The target is an acetyltransferase (GNAT) domain-containing protein from Carboxydocella.

Target sequence: MLRVREVKSPQTVDYLESIRYCQLMFDLSNYEVREITQKLLDHSLIAPNEMHYLVLKEDEELVGYAVYYYLQDLQLAFLDYIGILPAFQSQGYGARLYQAMLQEIRQQHPEAQGLIMEVKSTDDDFDRRCRFFQRLGASLIDLQSMDVPAKLKESGLVLMIHPFQQDLQLDREMLMRFFRVLARTLWH

Starting nanobody (VHH), numbered sequentially along the chain: QVQLVESGGGSVQAGGSLRLSCAASGSIDSIRTMGWFRQAPGKEREGVAALRTSSGSTYYANSVKGRFTVSLDNAKNTVYLQMNSLKPEDTALYYCAAGRPGGPFFFIVDADYYWGQGTQVTVSA

Backbone model:
Amino acid sequence: MLRVREVKSPQTVDYLESIRYCQLMFDLSNYEVREITQKLLDHSLIAPNEMHYLVLKEDEELVGYAVYYYLQDLQLAFLDYIGILPAFQSQGYGARLYQAMLQEIRQQHPEAQGLIMEVKSTDDDFDRRCRFFQRLGASLIDLQSMDVPAKLKESGLVLMIHPFQQDLQLDREMLMRFFRVLARTLWH
Amino acid sequence: QVQLVESGGGSVQAGGSLRLSCAASGSIDSIRTMGWFRQAPGKEREGVAALRTSSGSTYYANSVKGRFTVSLDNAKNTVYLQMNSLKPEDTALYYCAAGRPGGPFFFIVDADYYWGQGTQVTVSA
């Protein structure tokens, strides 16, 4: 039986196992792993914003994991990491984890406006990752056509958004608030 | 406390090359990204090139892709910026920076970075 669960403690087997895969797949330092662990131990570190750690399991077997943040005042989620363990890759589990994560966000935060993610332009899998998110309902944010600071247009940043609300409008003010809040939440 | 010491600035004719160095010392365990910013007269400071210290992954502003190369010598905790095919519009004060934001976010967010003193690069036509 395939299910998603939120990890509430870093002392669980699900966390200890999945965070090692996350570390290897995303080249996290031990310091970066420690920061995720600390946010699970003490939610006040980034309050009122939230970090959520999800695991995908089939019966008792770990299949995948996802880490997202909810930015309370913006009513936006940010997807930091999503991964499927090597043995389960290319079998549709990534889409199921993503969809289950969206359900968790919308259930916990009915007011949420959408989910933002970065796709690393230097990743060997860049095109495949973009297509993955696009098929699931995300769109590229066209920074080049927007009235935004030159630094965003020059940065090489690739952002995508999965809207939950039809009237969501992503303008300069919202993006600049997003970057400010994101920085204080992820890198306080 | 992290200290960053830059060197290698100077004057060069268009088409020339320069290599900047930035030696890091102090409490560098929390640093995930080292890189370079620049500020031309009358303009805002902008990101140039950055490197994730754990993986060696590199990130470049669109205006310098293909001309500039950032690299790291782990033994010396020194990041380099090799600047080739220099243009007059590359004239700026170049700053080394170190911080926690990764990838393109390093260029975009103005988090609590450590900064060098800056080194002048002047490219004459």

All structures and outcomes here are predictions, and none has been checked by experiment.

The first step, R100L in the binder's CDR3, gives a large predicted loss, and the starting design remains the current lead. Arg100 lies against target Tyr31 and Trp187 and forms a salt bridge with target Glu35, whereas the leucine variant cannot be placed reliably on the target. Leucine probably lacks the reach and polar tip that suit this site.

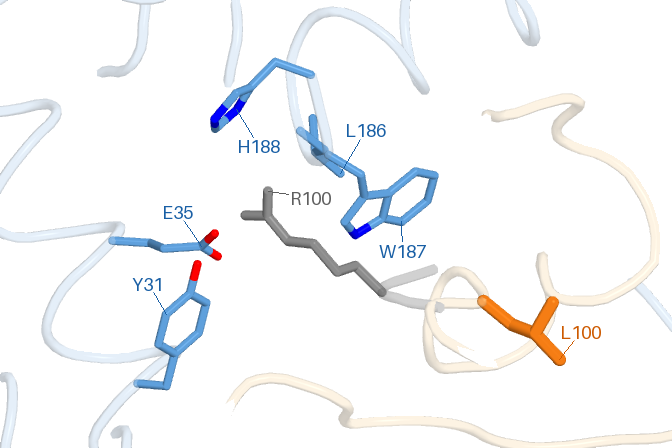
R100L, overlaid on the earlier design's pose near target Tyr31, Glu35 and Trp187, with the old side chain gray, the new one orange and target residues blue. Only one of the repeated predictions is pictured each time, with dashes for its possible hydrogen bonds; the description keeps to bonds found in a majority of the models.

P104G, also in CDR3, leaves the ranking essentially unchanged and is not kept. Pro104 rests on target Ser155, Gly156 and Leu157, while glycine only grazes the surface. Binder Phe105 gains a contact with target Leu159, which may offset the lost packing.

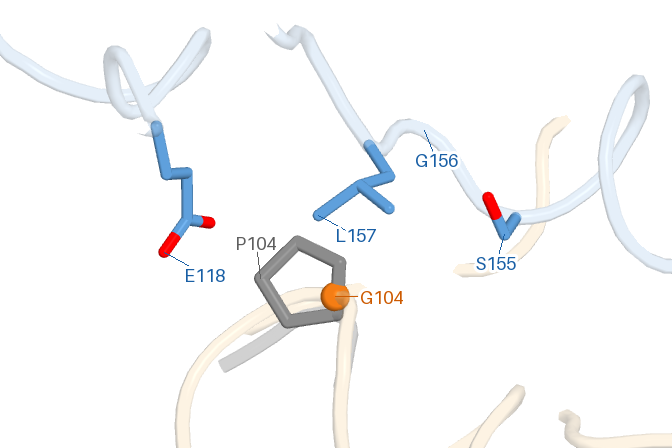
P104G beside target Ser155, Gly156 and Leu157.

At the same position, P104K ranks far lower and is discarded. Lysine keeps the contacts with target Gly156 and Leu157 and hydrogen bonds to the Ser155 backbone. However, binder framework residues Asn62 and Ser63 lose hydrogen bonds to target Lys153 and Glu154, respectively, and binder Phe107 leaves Ser155. This wider disruption may outweigh the new bond.

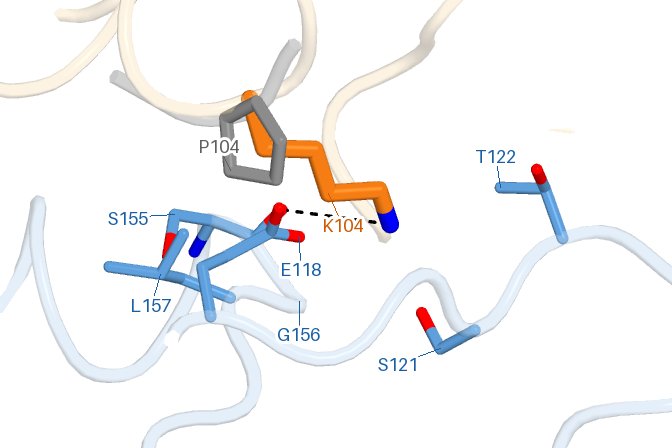
P104K with target Ser155, Gly156 and Leu157.

The CDR3 substitution I108N is computed to be strongly unfavorable and is dropped. Ile108 sits among target Leu152, Ser155, Leu157 and Phe179, with its backbone hydrogen bonded to Lys151. Asparagine yields no dependable model of the complex, plausibly because an amide is costly to bury in such nonpolar surroundings.

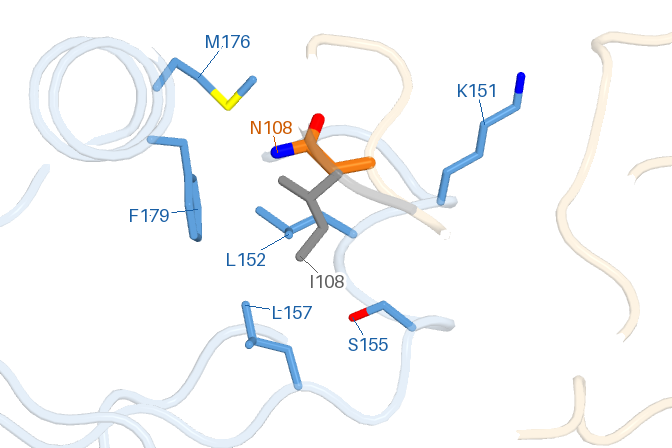
I108N among target Lys151, Leu152, Leu157 and Phe179.

Next, F107L in CDR3 ranks lower, so the current lead stands. Phe107 lies on target Ser155, but leucine finds no lasting contact. Binder Pro104 also loses its packing on target Ser155 and Gly156, and binder Ser63 its bond to target Glu154, suggesting that the ring helps seat the nanobody on this segment.

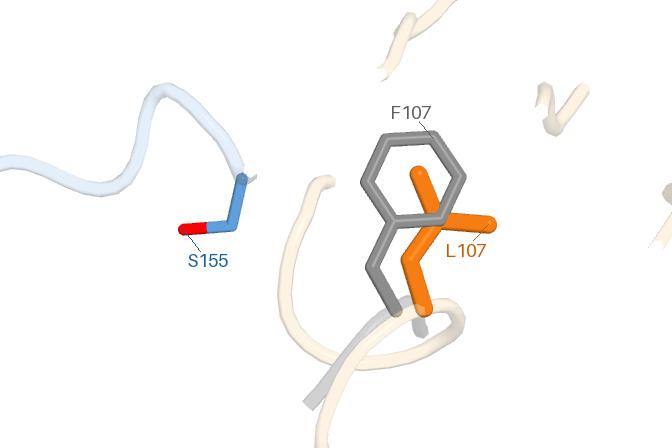
F107L next to target Ser155.

I108V brings a predicted gain and becomes the current lead. Valine retains the backbone bond to target Lys151 and the packing on Leu152 and Phe179, while giving up Ser155 and Leu157. The contacts alone do not explain the gain. Together with the asparagine result, it suggests a preference for a compact hydrophobic side chain.

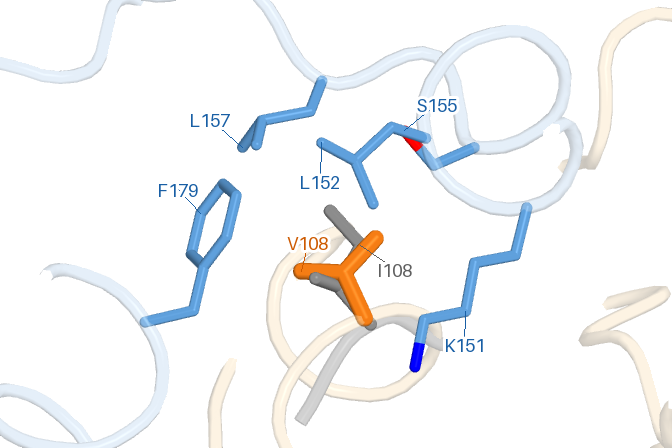
I108V among target Lys151, Leu152, Ser155, Leu157 and Phe179.

On this Val108 background, P104R ranks about level with the current lead and is not adopted. Like proline, arginine touches target Gly156 and Leu157, and it adds hydrogen bonds to Ser121 and the backbones of Ser155 and Gly156. Losses elsewhere may cancel these: binder Arg100 and Val108 no longer bond to target Tyr31 and Lys151, and binder Asn62 stops packing on target Glu154. Although the backgrounds differ, positive charge alone now seems an unlikely explanation for the lysine result.

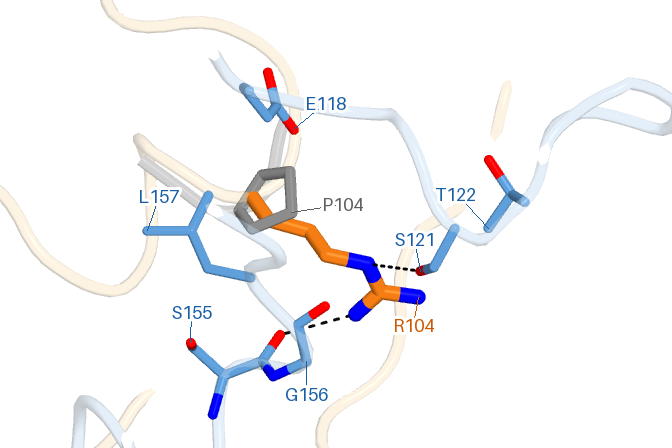
P104R with target Ser121, Ser155, Gly156 and Leu157.

The CDR3 step V109L produces a predicted loss and is set aside. Both side chains contact target Phe179, Ala183 and Trp187. With leucine, binder Ser54 loses its bond to the target Asp27 backbone and binder Asn62 its packing on target Glu154, so the extra bulk may shift the whole nanobody.

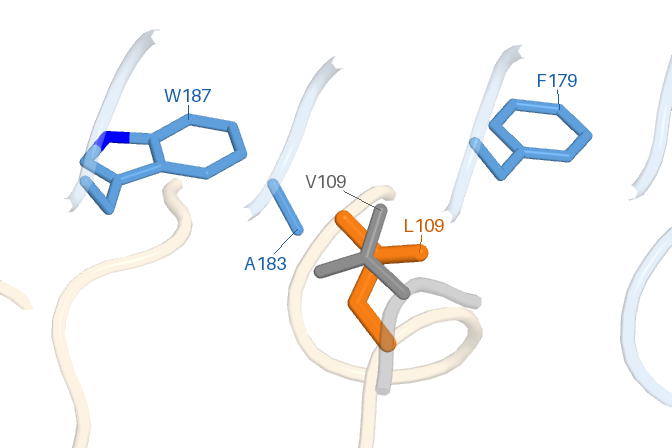
V109L facing target Phe179, Ala183 and Trp187.

F105Y, in the same loop, is computed to be unfavorable, and phenylalanine stays. Phe105 is surrounded by target Phe78, Glu118, Leu157, Phe179, Leu182 and Trp187. Tyrosine adds a hydrogen bond to Glu118 but loses Phe78, and binder Ser54 and Asn62 lose contacts farther away. Fitting a hydroxyl into this mostly hydrophobic pocket appears to cost more than the bond returns.

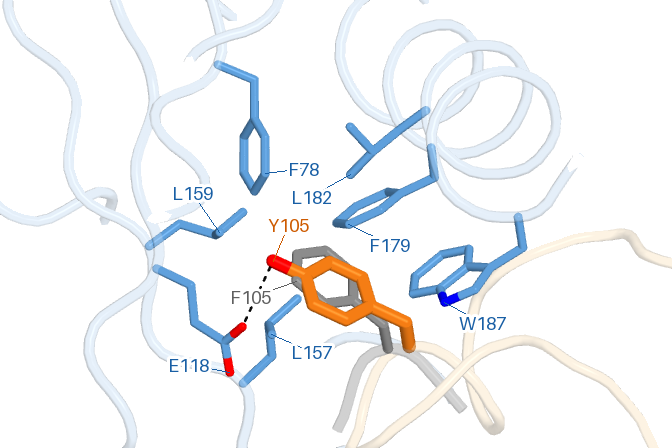
F105Y among target Phe78, Glu118, Leu157, Phe179 and Trp187.

F107L, now made alongside Val108, again ranks lower and is rejected. Leucine only brushes target Ser155, where phenylalanine makes steady contact. No other contact is lost this time, which points to the value of the broad ring's own packing.

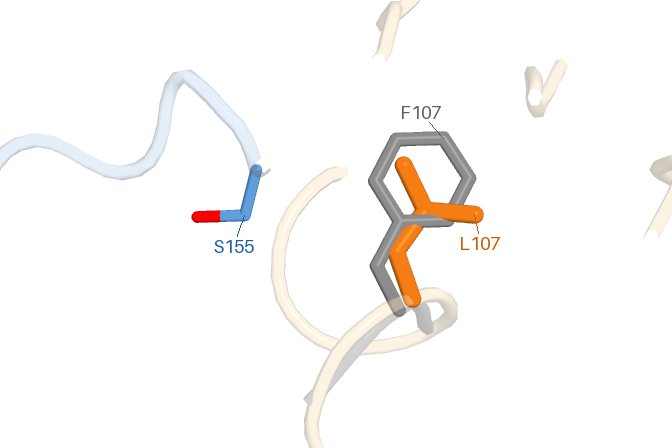
F107L and target Ser155.

In CDR1, S30Y is predicted to be neutral and is not carried forward. Serine and tyrosine both lie against target Tyr31. Any benefit of the larger ring may be balanced by the loss of binder Arg100's hydrogen bond to that same residue.

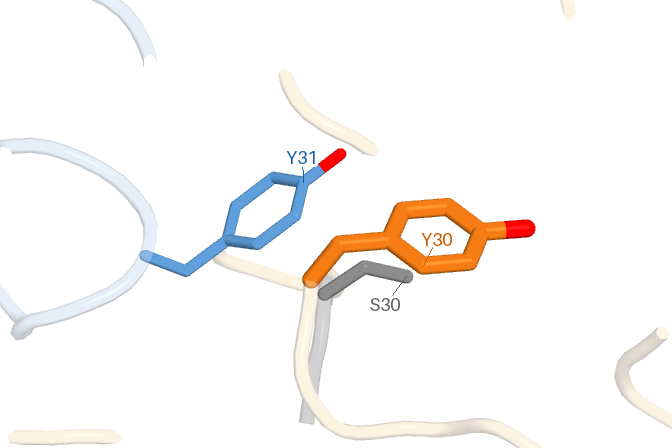
S30Y beside target Tyr31.

Back in CDR3, F105V ranks far below the current lead and is discarded. Phenylalanine reaches into the pocket lined by target Phe78, Leu157, Phe179, Leu182 and Trp187, but with valine no convincing binding arrangement is predicted. Valine is hydrophobic too, but presumably too short to fill the space.

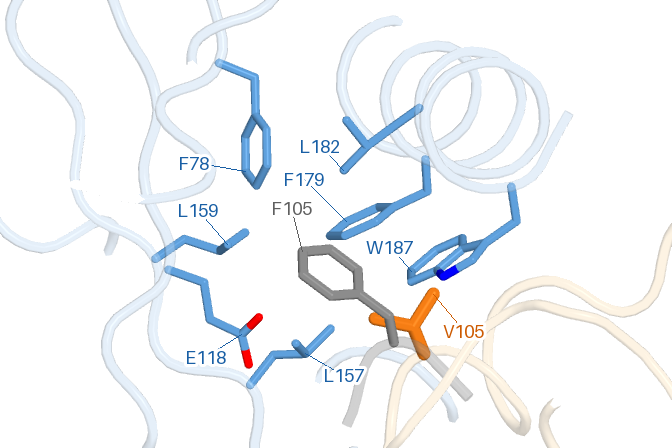
F105V among target Phe78, Leu157, Phe179, Leu182 and Trp187.

G102P, another CDR3 substitution, is computed to be favorable and joins Val108 in the current lead. Glycine scarcely reaches target Trp187, whereas the proline ring rests against it. Binder Tyr59 also gains a contact with target Thr122. Besides adding nonpolar surface, proline may hold the loop in a suitable shape.

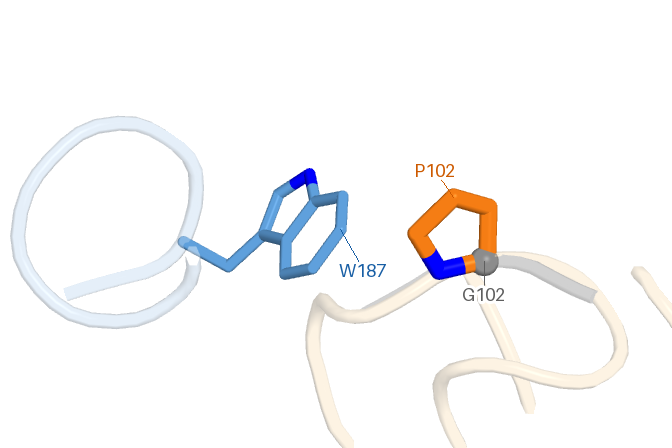
G102P next to target Trp187.

With R32V in CDR1, the design ranks higher and becomes the current lead. Arg32 forms salt bridges with target Glu32 and Glu35, while valine keeps only the packing on target Glu32. Binder Arg100 also loses its salt bridge to target Glu35. In exchange, binder Ser54 meets target Ser29, and binder Ser63 adds a hydrogen bond to target Glu154. The smaller residue may allow a closer overall fit that is worth more than the charge pairs.

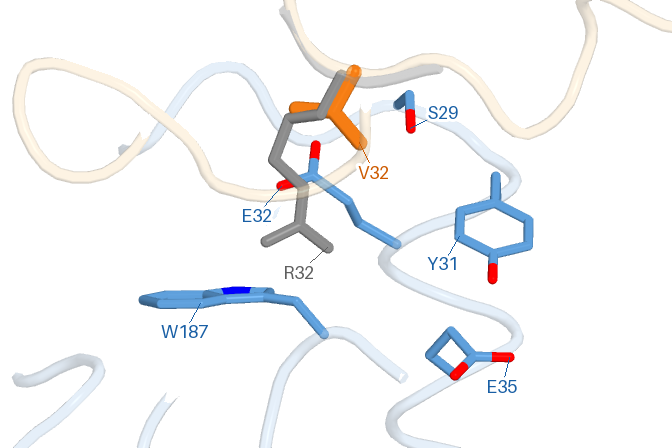
R32V with target Ser29, Tyr31, Glu32 and Glu35.

Y59G in CDR2 causes a large predicted loss and is not kept. Tyr59 leans on target Thr122, and glycine has no stable partner. Binder Asn62 loses its contacts with target Lys153 and Glu154, and binder Glu46 comes close to the like-charged Glu154. The nanobody seems to shift without the tyrosine's support, and a new bond from binder Ser55 to target Asp27 does not compensate.

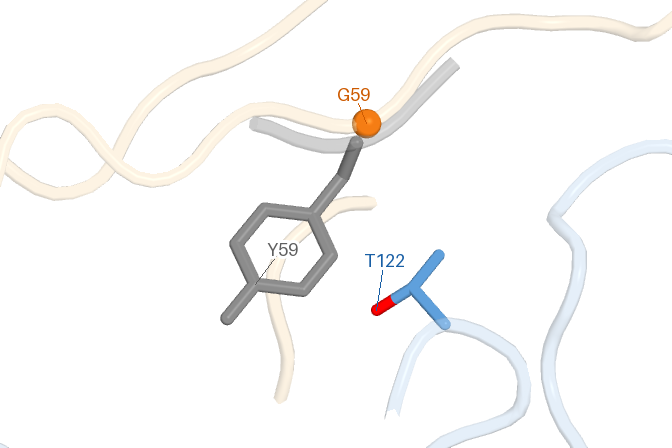
Y59G beside target Thr122.

The best design combines R32V, G102P and I108V. It ranks far higher than the start, and its interface is predicted with confidence.

Final sequence: QVQLVESGGGSVQAGGSLRLSCAASGSIDSIVTMGWFRQAPGKEREGVAALRTSSGSTYYANSVKGRFTVSLDNAKNTVYLQMNSLKPEDTALYYCAAGRPPGPFFFVVDADYYWGQGTQVTVSA

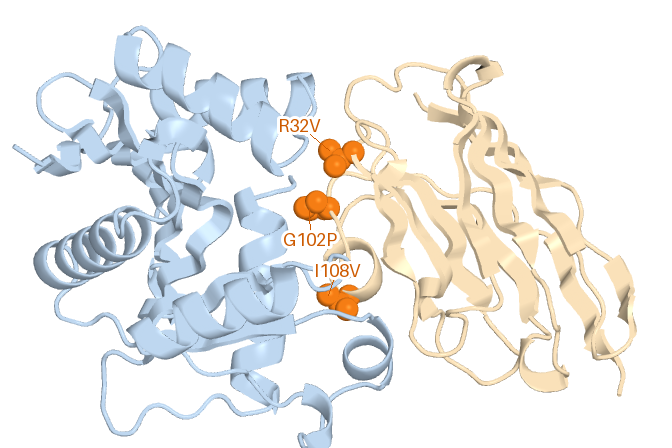
The final complex, with the target pale blue, the binder pale orange and the side chains changed by R32V, G102P and I108V as orange spheres.

Against this target, the predictions favor a hydrophobic CDR3 of closely matched size. Binder Phe105 fills the pocket around target Phe78, Leu157 and Phe179, with compact valines at binder positions 108 and 109 alongside. Binder Arg100, Pro101 and Pro102 cover target Trp187, and the arginine hydrogen bonds to target Tyr31 and the His188 backbone. Aromatic rings are preferred at binder positions 107 and 59, against target Ser155 and Thr122. Around this core, binder Asn62 and Ser63 hold target Lys153 and Glu154, and binder Arg52 pairs with target Glu32. Valine is favored over arginine at binder position 32, while positions 30 and 104 accept some changes without benefit. The predictions disfavor leucine at 100 or 107, lysine at 104, a smaller or hydroxylated side chain at 105, a polar one at 108, extra bulk at 109 and removal of the ring at 59. New hydrogen bonds bring no predicted gain when they displace the framework contacts with target Lys153 and Glu154.